The starting design is a nanobody that sits against surface loops of its target, the reactive intermediate/imine deaminase from Spiroplasma sp. ChiS.

Target: MSKKIISTHLAPKAIGSYSQAFKIGNFLYVSGQLPLDPTTMMIEGTTITEQAKCPLENLKAIVQSAGYSLTDVIKVNIFLKDINDFPAMNEVYQKYFTENFPARSAVAVSNFPKNALVEIEAIGSLREEN

Starting design: QVQLQESGGGLVQAGGSLKLSCTASGLIISRHETGWFRQIARKKREFVASIDDGDGYTNYLDSVKGRFIISRDDAKNTLYLQMNSLKPEDTAVYYCAAIDPDPYYSFGDPWAYWGQGTQVTVSS

Co-folded model of the target and the binder:
């Protein structure tokens, strides 16, 4: 199986010892997406509704740059600053995952960078042809 | 110890040009994403332009795109902002900034290093 680092300027660049995404075989592993604007590298918005769109757009951009679509995502992990934000986050989320829903976890975490309210990571898989 | 120092600010008439410089010590500018921010009085600091550490990919605030040009001179370890067709609304303190290559040191704020700022005033 070949390994391939995935990188696009349409999502926040990796700024440390990690990759935006990593493809091996049919699987795509996407790093946790903070609500960082890829142009400014600043957190966008002050509410969960305002922030949740950004990591989903970042995820979409990364997936597309690797030749996948959101319908190829098979697992999503959602990390929240406050679990009470889940309903509002989910209203934004369901605009991106409308069919063939991926497996999902959503949990609260004890801490986040500065003003982040949400982080989203995902795994994609292309179906094998037969 | 990382230090960023801006220069080149001043007073200029609308339609004029200025070139800002930012010299660095304690980091190599070409190995960090670097950029310019500005702060208009009583407002939050806003992004103006950035240049990537690798391929030199650039980003601009929409309102300055086509008027401002970010660049760097690796031999002088210096970042530049060429500001053309200046408008009164460009009046601000301009800050040079750099991203920390390890976010654990910056605790989630990627723009970890900042200069002290240089005033740009555009008269009408």
């Amino acid at each position: 199986m070949s390994k391939k680092i995935i990188s696009t300027h349409l999502a926040p660049k990796a700024i440390g010892s990690y990759s935006q995404a990593f493809k091996i075989g049919n699987f795509l592993y996407v790093s946790g997406q903070l609500p960082l604007d890829p142009t400014t590298m600043m957190i966008e918005g002050t509410t969960i509704t305002e922030q949740a769109k950004c990591p989903l757009e970042n995820l979409k951009a990364i997936v597309q740059s690797a030749g996948y679509s959101l319908t190829d995502v098979i697992k999503v992990n959602i990390f929240l600053k406050d679990i009470n934000d889940f309903p509002a986050m989910n209203e934004v989320y369901q605009k991106y995952f409308t069919e063939n829903f991926p497996a999902r976890s959503a949990v609260a975490v004890s801490n986040f960078p500065k003003n982040a309210l949400v982080e989203i990571e995902a795994i994609g898989s292309l179906r094998e042809e037969n | 110890q990382v230090q960023l120092q801006e220069s080149g600010g001043g007073l200029v008439q609308a339609g004029g040009s200025l070139k800002l410089s930012c010299t660095a010590s304690g980091l190599i500018i070409s190995r960090h994403e670097t950029g310019w921010f500005r702060q208009i009085a009583r407002k939050k600091r806003e992004f103006v332009a950035s240049i990537d550490d690798g391929d030199g990919y650039t980003n601009y605030l929409d309102s300055v795109k086509g008027r401002f040009i970010i660049s760097r001179d690796d031999a002088k370890n210096t970042l530049y902002l060429q500001m053309n067709s200046l408008k009164p609304e460009d009046t601000a303190v301009y800050y040079c900034a750099a991203i920390d290559p390890d976010p654990y040191y910056s605790f989630g704020d990627p723009w970890a290093y900042w200069g002290q700022g240089t005033q740009v005033t555009v008269s009408s």

Numbering is sequential along each chain, not by an antibody scheme. The nanobody's CDR2 loop meets target His9, Lys13 and Thr39, its CDR3 loop covers target Ile15, Leu36 and Met41, and framework phenylalanines rest on target Thr39, Thr40 and Met42. All structures and effects on binding here come from computation, not experiment.

## Candidate 1

Binder Pro103, in CDR3, rests against target Ile15. What happens with lysine in place of Pro103?

Result: The edit is predicted to be harmless, but no improvement. Lysine finds no steady partner, while binder Pro101 and Tyr104 pick up target Ile15, perhaps compensating. The starting design stays.

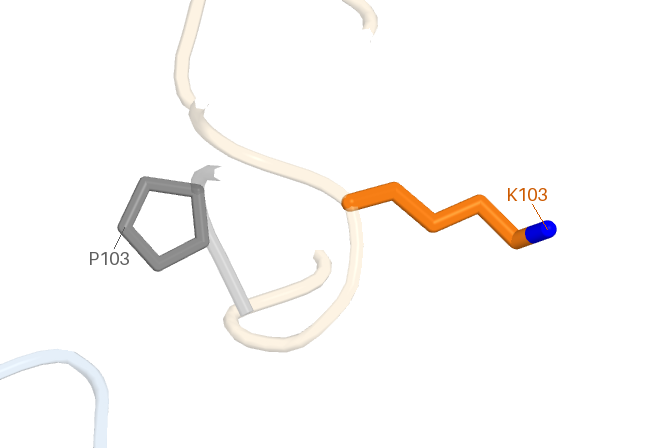
Lysine in place of Pro103, old binder overlaid on the new pose (old side chains are gray, new orange and target residues blue, though none is near enough here). Dashes in these pictures mark polar contacts in a single prediction; the text counts only contacts that most of the models share.

## Candidate 2

Binder Asp53 forms a salt bridge with target Lys13, and Ile99 contacts target Ile15 and Met41. What about isoleucine in place of Asp53 and valine in place of Ile99?

Result: The pair is predicted to be very damaging, leaving no reliable pose. Lost charge pairing or shorter hydrophobic reach could be responsible.

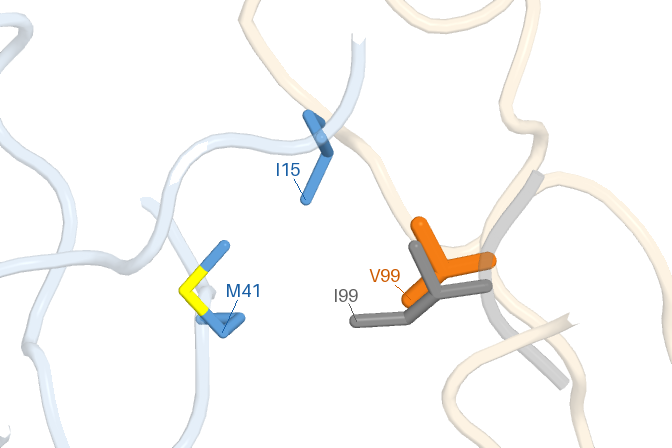
Valine in place of Ile99, with target Ile15 and Met41.

## Candidate 3

In CDR2, Ser50 grazes target Thr39 and Tyr57 leans on target His9. How do arginine in place of Ser50 and leucine in place of Tyr57 fare?

Result: They are predicted to be tolerated, without gain, and are not kept. Arginine hydrogen-bonds to the backbone of target Pro38 and Thr39 and touches Met41. Leucine still meets target His9, but binder Asp55 loses its hydrogen bond there, so gains and losses may cancel.

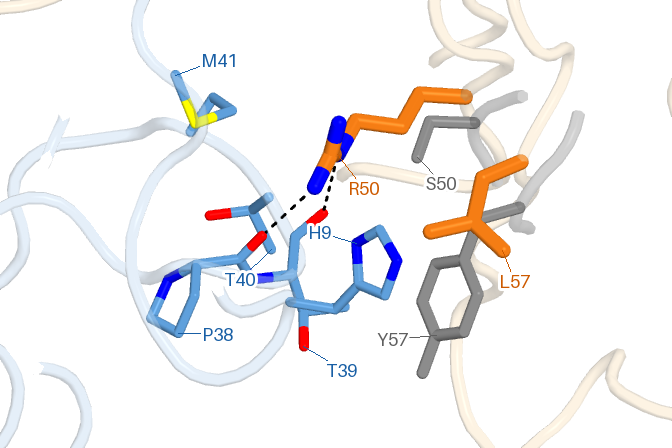
Arginine in place of Ser50 and leucine in place of Tyr57, with target His9, Pro38, Thr39 and Met41.

## Candidate 4

Binder Asp52 also salt-bridges target Lys13. What follows from serine in place of Asp52, with leucine in place of Tyr57 beside target His9?

Result: This is predicted to diminish binding sharply, and the pose becomes uncertain. Leucine was tolerated earlier, with a different partner, so suspicion falls on the missing negative charge.

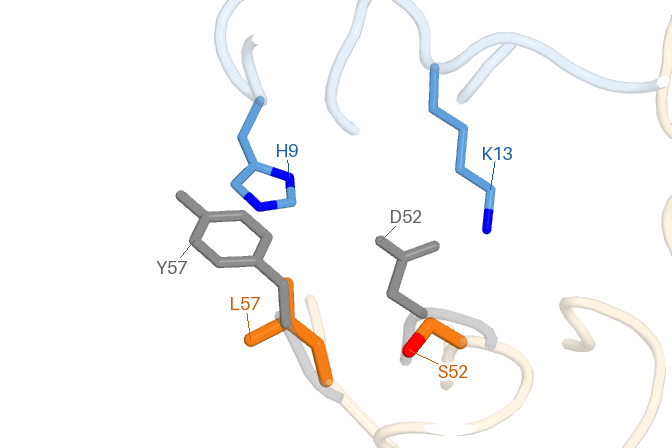
Serine in place of Asp52 and leucine in place of Tyr57, with target His9 and Lys13.

## Candidate 5

What does asparagine in place of Tyr57, the binder ring against target His9, do alone?

Result: It is predicted to be very harmful, with no dependable pose. A small polar amide probably offers the histidine too little packing surface.

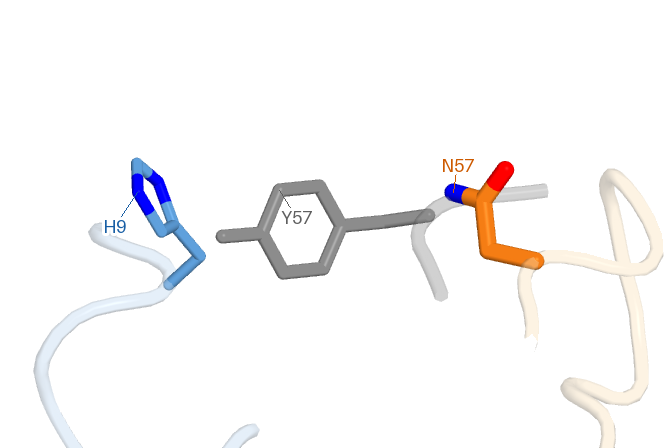
Asparagine in place of Tyr57, with target His9.

## Candidate 6

Binder Asp52 pairs with target Lys13, and Asp55 hydrogen-bonds to target His9. What about isoleucine in place of Asp52 and asparagine in place of Asp55?

Result: These edits are predicted to be severely damaging, and no convincing pose emerges. Removing two acids probably weakens attraction to this patch, though their shares cannot be separated.

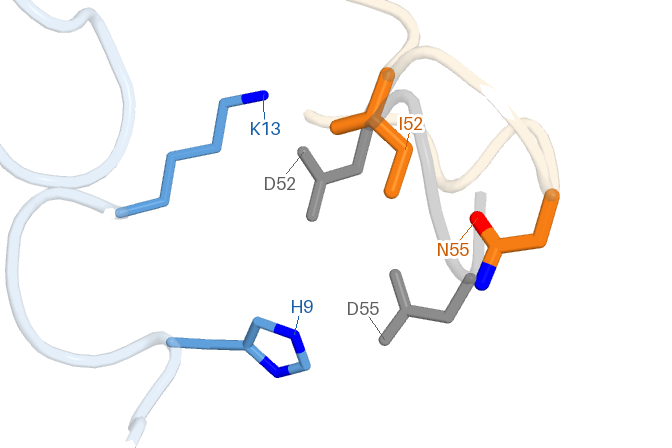
Isoleucine in place of Asp52 and asparagine in place of Asp55, with target His9 and Lys13.

## Candidate 7

Binder Ser50 only brushes target Thr39. How does tyrosine in place of Ser50 fare?

Result: Tyrosine is predicted to diminish binding greatly, leaving the pose unresolved. A rigid ring may not fit where flexible arginine could.

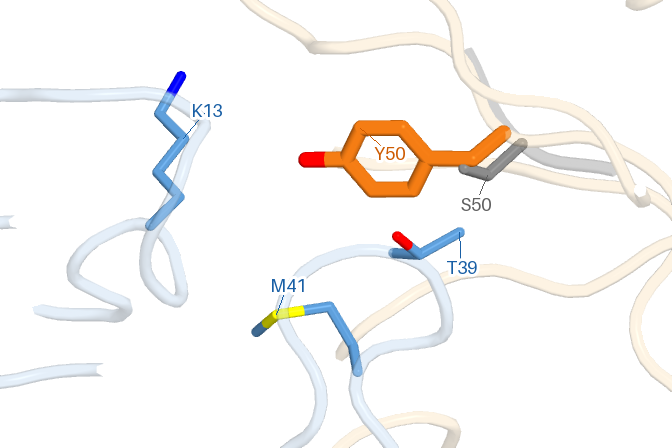
Tyrosine in place of Ser50, with target Lys13, Thr39 and Met41.

## Candidate 8

Binder Asp55 and Tyr57 both engage target His9. What comes of valine in place of Asp55 and histidine in place of Tyr57?

Result: The combination is predicted to be highly harmful, with no trustworthy pose. Valine's side chain cannot hydrogen-bond, a plausible cause, but histidine may contribute.

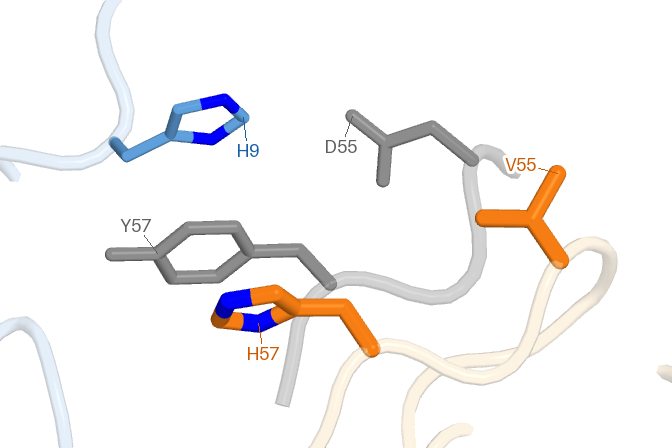
Valine in place of Asp55 and histidine in place of Tyr57, with target His9.

## Candidate 9

Binder Ser50 lies near target Thr39, and Pro101 shares a backbone hydrogen bond with target Gly16. What about threonine in place of Ser50 and aspartate in place of Pro101?

Result: Together they are predicted to be very damaging, and the pose is lost. Proline may hold CDR3 in shape, or branched threonine may crowd its neighbours.

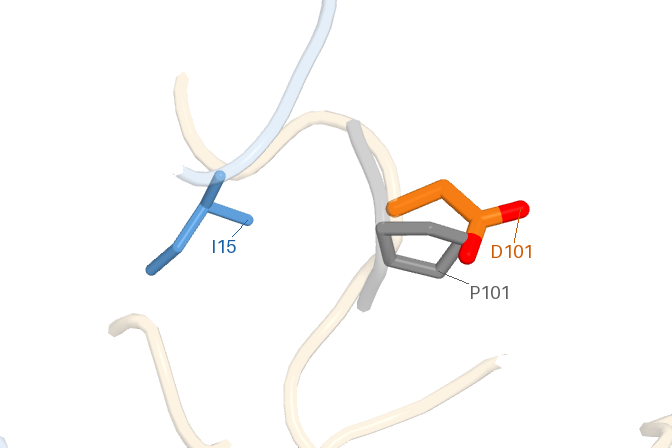
Aspartate in place of Pro101, with target Ile15.

## Candidate 10

In CDR3, Pro103 contacts target Ile15 and Phe107 skims target Pro113 and Lys114. What happens with glycine in place of Pro103 and tyrosine in place of Phe107?

Result: The pair is predicted to boost binding, giving the best design so far. Neither new residue makes steady contact, but binder Tyr104 now reaches target Leu34. Glycine's flexibility may let the loop resettle, though neither edit is tested alone.

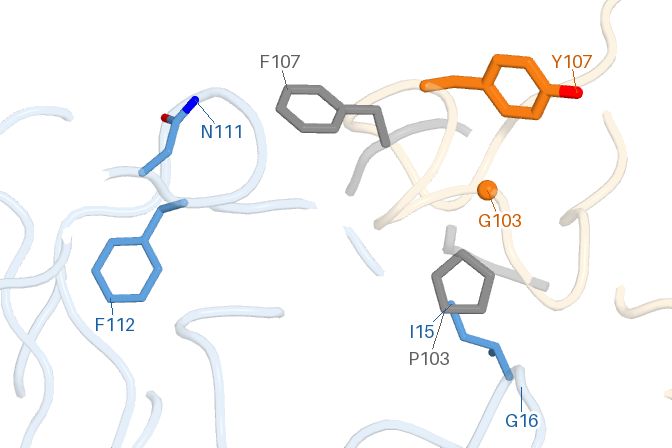
Glycine in place of Pro103 and tyrosine in place of Phe107, with target Ile15, Gly16, Asn111 and Phe112.

## Candidate 11

Binder Ile99 lies against target Ile15 and Met41, while Gly108 grazes target Pro113 and Lys114. How do proline in place of Ile99 and lysine in place of Gly108 fare?

Result: Against the best design so far, they are predicted to be very harmful, with no settled pose. Proline may distort CDR3, and the added lysine may repel target Lys114.

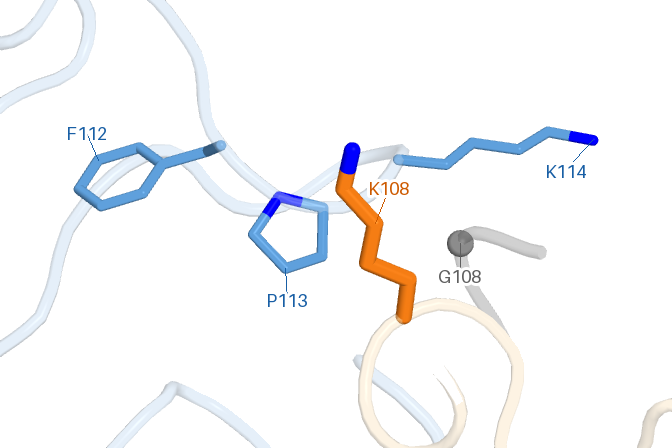
Lysine in place of Gly108, overlaid on the earlier pose, with target Phe112, Pro113 and Lys114.

## Candidate 12

Binder Tyr104 touches target Leu34 and Pro113, and Pro110 touches target Ile15 and Leu36. What about arginine in place of Tyr104 and isoleucine in place of Pro110?

Result: This is predicted to be advantageous, and both edits carry forward. Arginine shows no steady contact in this model, while isoleucine keeps proline's partners and adds target Pro113. Binder Tyr107 now touches target Asn111, and binder Gly108 and Trp111 hydrogen-bond to the backbone of target Lys114 and Met41, respectively. The whole loop appears better seated.

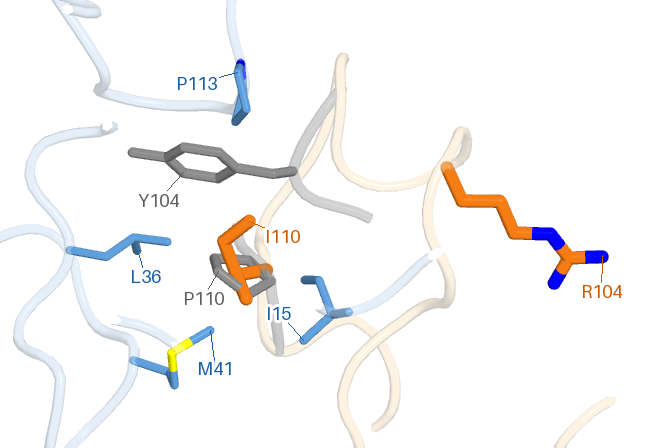
Arginine in place of Tyr104 and isoleucine in place of Pro110, old binder overlaid on the new pose, with target Ile15, Leu36, Met41 and Pro113.

## Candidate 13

Binder Asp55 now only brushes target His9, and Ile99 spans target Ile15 and Met41. What follows from glutamate in place of Asp55 and leucine in place of Ile99?

Result: These conservative edits are predicted to diminish binding. Glutamate finds no steady partner, and leucine retains only target Met41, suggesting that shape matters as well as chemistry.

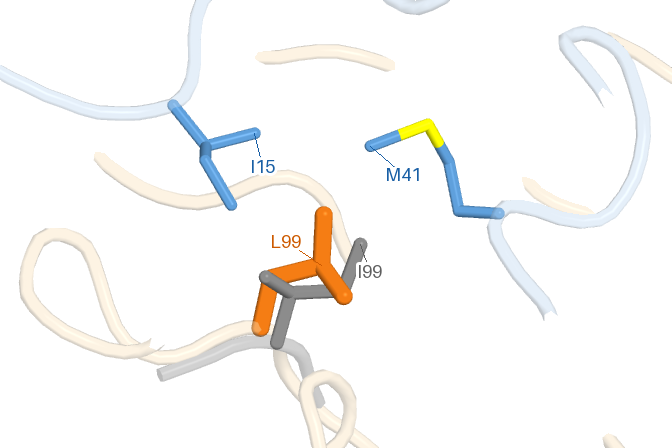
Leucine in place of Ile99, with target Ile15 and Met41.

## Candidate 14

Binder Asp52 lies against target Lys13, and Ile110 against target Ile15, Leu36 and Pro113. What about alanine in place of Asp52 and leucine in place of Ile110?

Result: The pair is predicted to be severely damaging, leaving no credible pose. This echoes earlier losses involving Asp52, although leucine could also fit poorly.

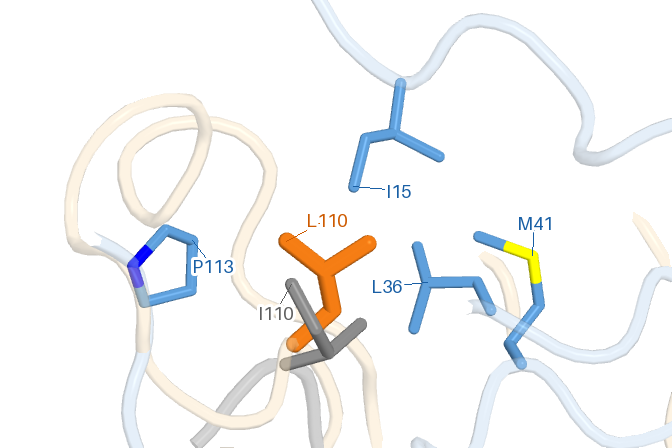
Leucine in place of Ile110, overlaid on the earlier pose, with target Ile15, Leu36, Met41 and Pro113.

## Candidate 15

Beside binder Ile99, which bridges target Ile15 and Met41, Asp100 skims that same Ile15. How do valine in place of Ile99 and isoleucine in place of Asp100 fare?

Result: They are predicted to diminish binding steeply, although binder Glu33 gains contact with target Lys13. Valine keeps only target Ile15, apparently too short to span the patch, and the new isoleucine adds no real contact.

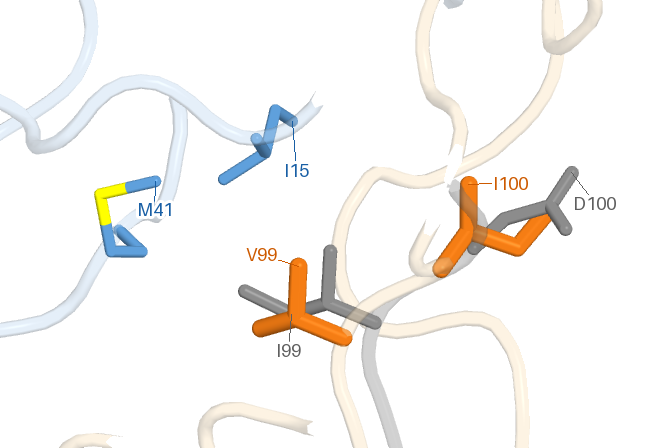
Valine in place of Ile99 and isoleucine in place of Asp100, with target Ile15 and Met41.

## Candidate 16

Binder Asp109 hardly reaches target Lys114. What does glutamate in place of Asp109 do?

Result: The edit is predicted to be harmless, without benefit, and is not kept. The longer acid lies against the lysine and forms a salt bridge, but competition from water may offset the gain.

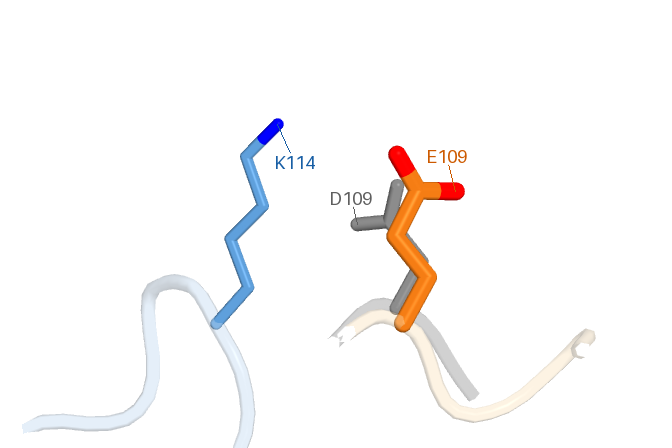
Glutamate in place of Asp109, with target Lys114.

## Candidate 17

In CDR1, Glu33 makes glancing contact with target Lys13 and Met41. What happens with tyrosine in place of Glu33?

Result: Tyrosine is predicted to be helpful and joins the best design so far. Its ring packs against both residues, probably suiting their long hydrocarbon stretches, even as binder Ile110 loses target Leu36.

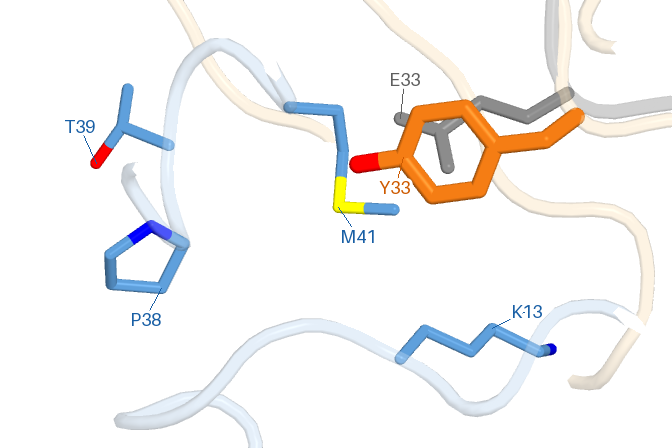
Tyrosine in place of Glu33, with target Lys13, Pro38, Thr39 and Met41.

## Candidate 18

Binder Ile28, in CDR1, has no steady target partner, while Tyr57 rests on target His9. What about threonine in place of Ile28 and histidine in place of Tyr57?

Result: Both together are predicted to be tolerated, changing little, and are not kept. Threonine makes no lasting contact, and the new ring still meets target His9. That points toward valine as the problem in candidate 8, though the background differs.

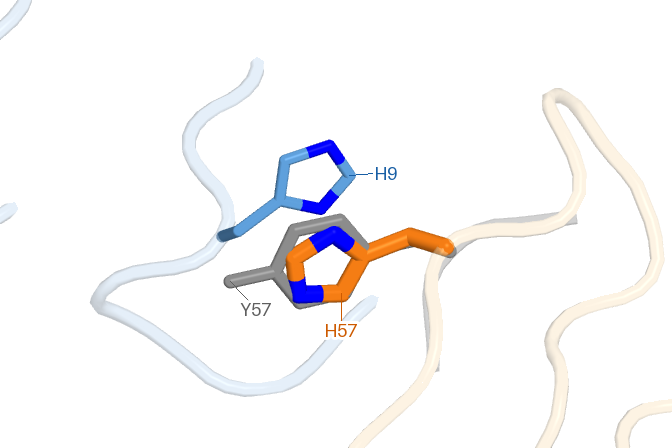
Histidine in place of Tyr57, with target His9.

## What this target wants

The best design overall is candidate 17, predicted to bind far better than the start. It carries Tyr33, Gly103, Arg104, Tyr107 and Ile110.

Final design: QVQLQESGGGLVQAGGSLKLSCTASGLIISRHYTGWFRQIARKKREFVASIDDGDGYTNYLDSVKGRFIISRDDAKNTLYLQMNSLKPEDTAVYYCAAIDPDGRYSYGDIWAYWGQGTQVTVSS

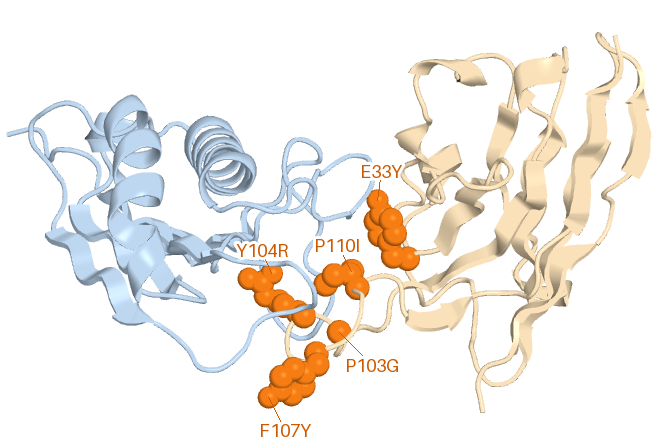
The final complex, target pale blue and binder pale orange, with changed side chains as orange spheres.

In this confidently modelled complex, binder Arg104 does find partners: it packs against target Tyr18 and Leu34, hydrogen-bonds to the Gly32 backbone and salt-bridges Glu119. Its separate contribution remains untested.

The predictions favor aspartates at binder positions 52, 53 and 55, facing target Lys13 and His9, a ring or possibly leucine at 57, and tyrosine at 33. They favor isoleucines at 99 and 110 around target Ile15, Met41 and Pro113, in a CDR3 carrying Gly103, Arg104, Tyr107 and Gly108. Binder Phe37, Phe47 and Trp111, never edited, cover target Thr39 through Met42.

They disfavor asparagine at binder position 57 and tyrosine at 50 and, on evidence from paired edits only, removing the CDR2 acids or reshaping Ile99. An extra salt bridge to target Lys114 brings no predicted gain.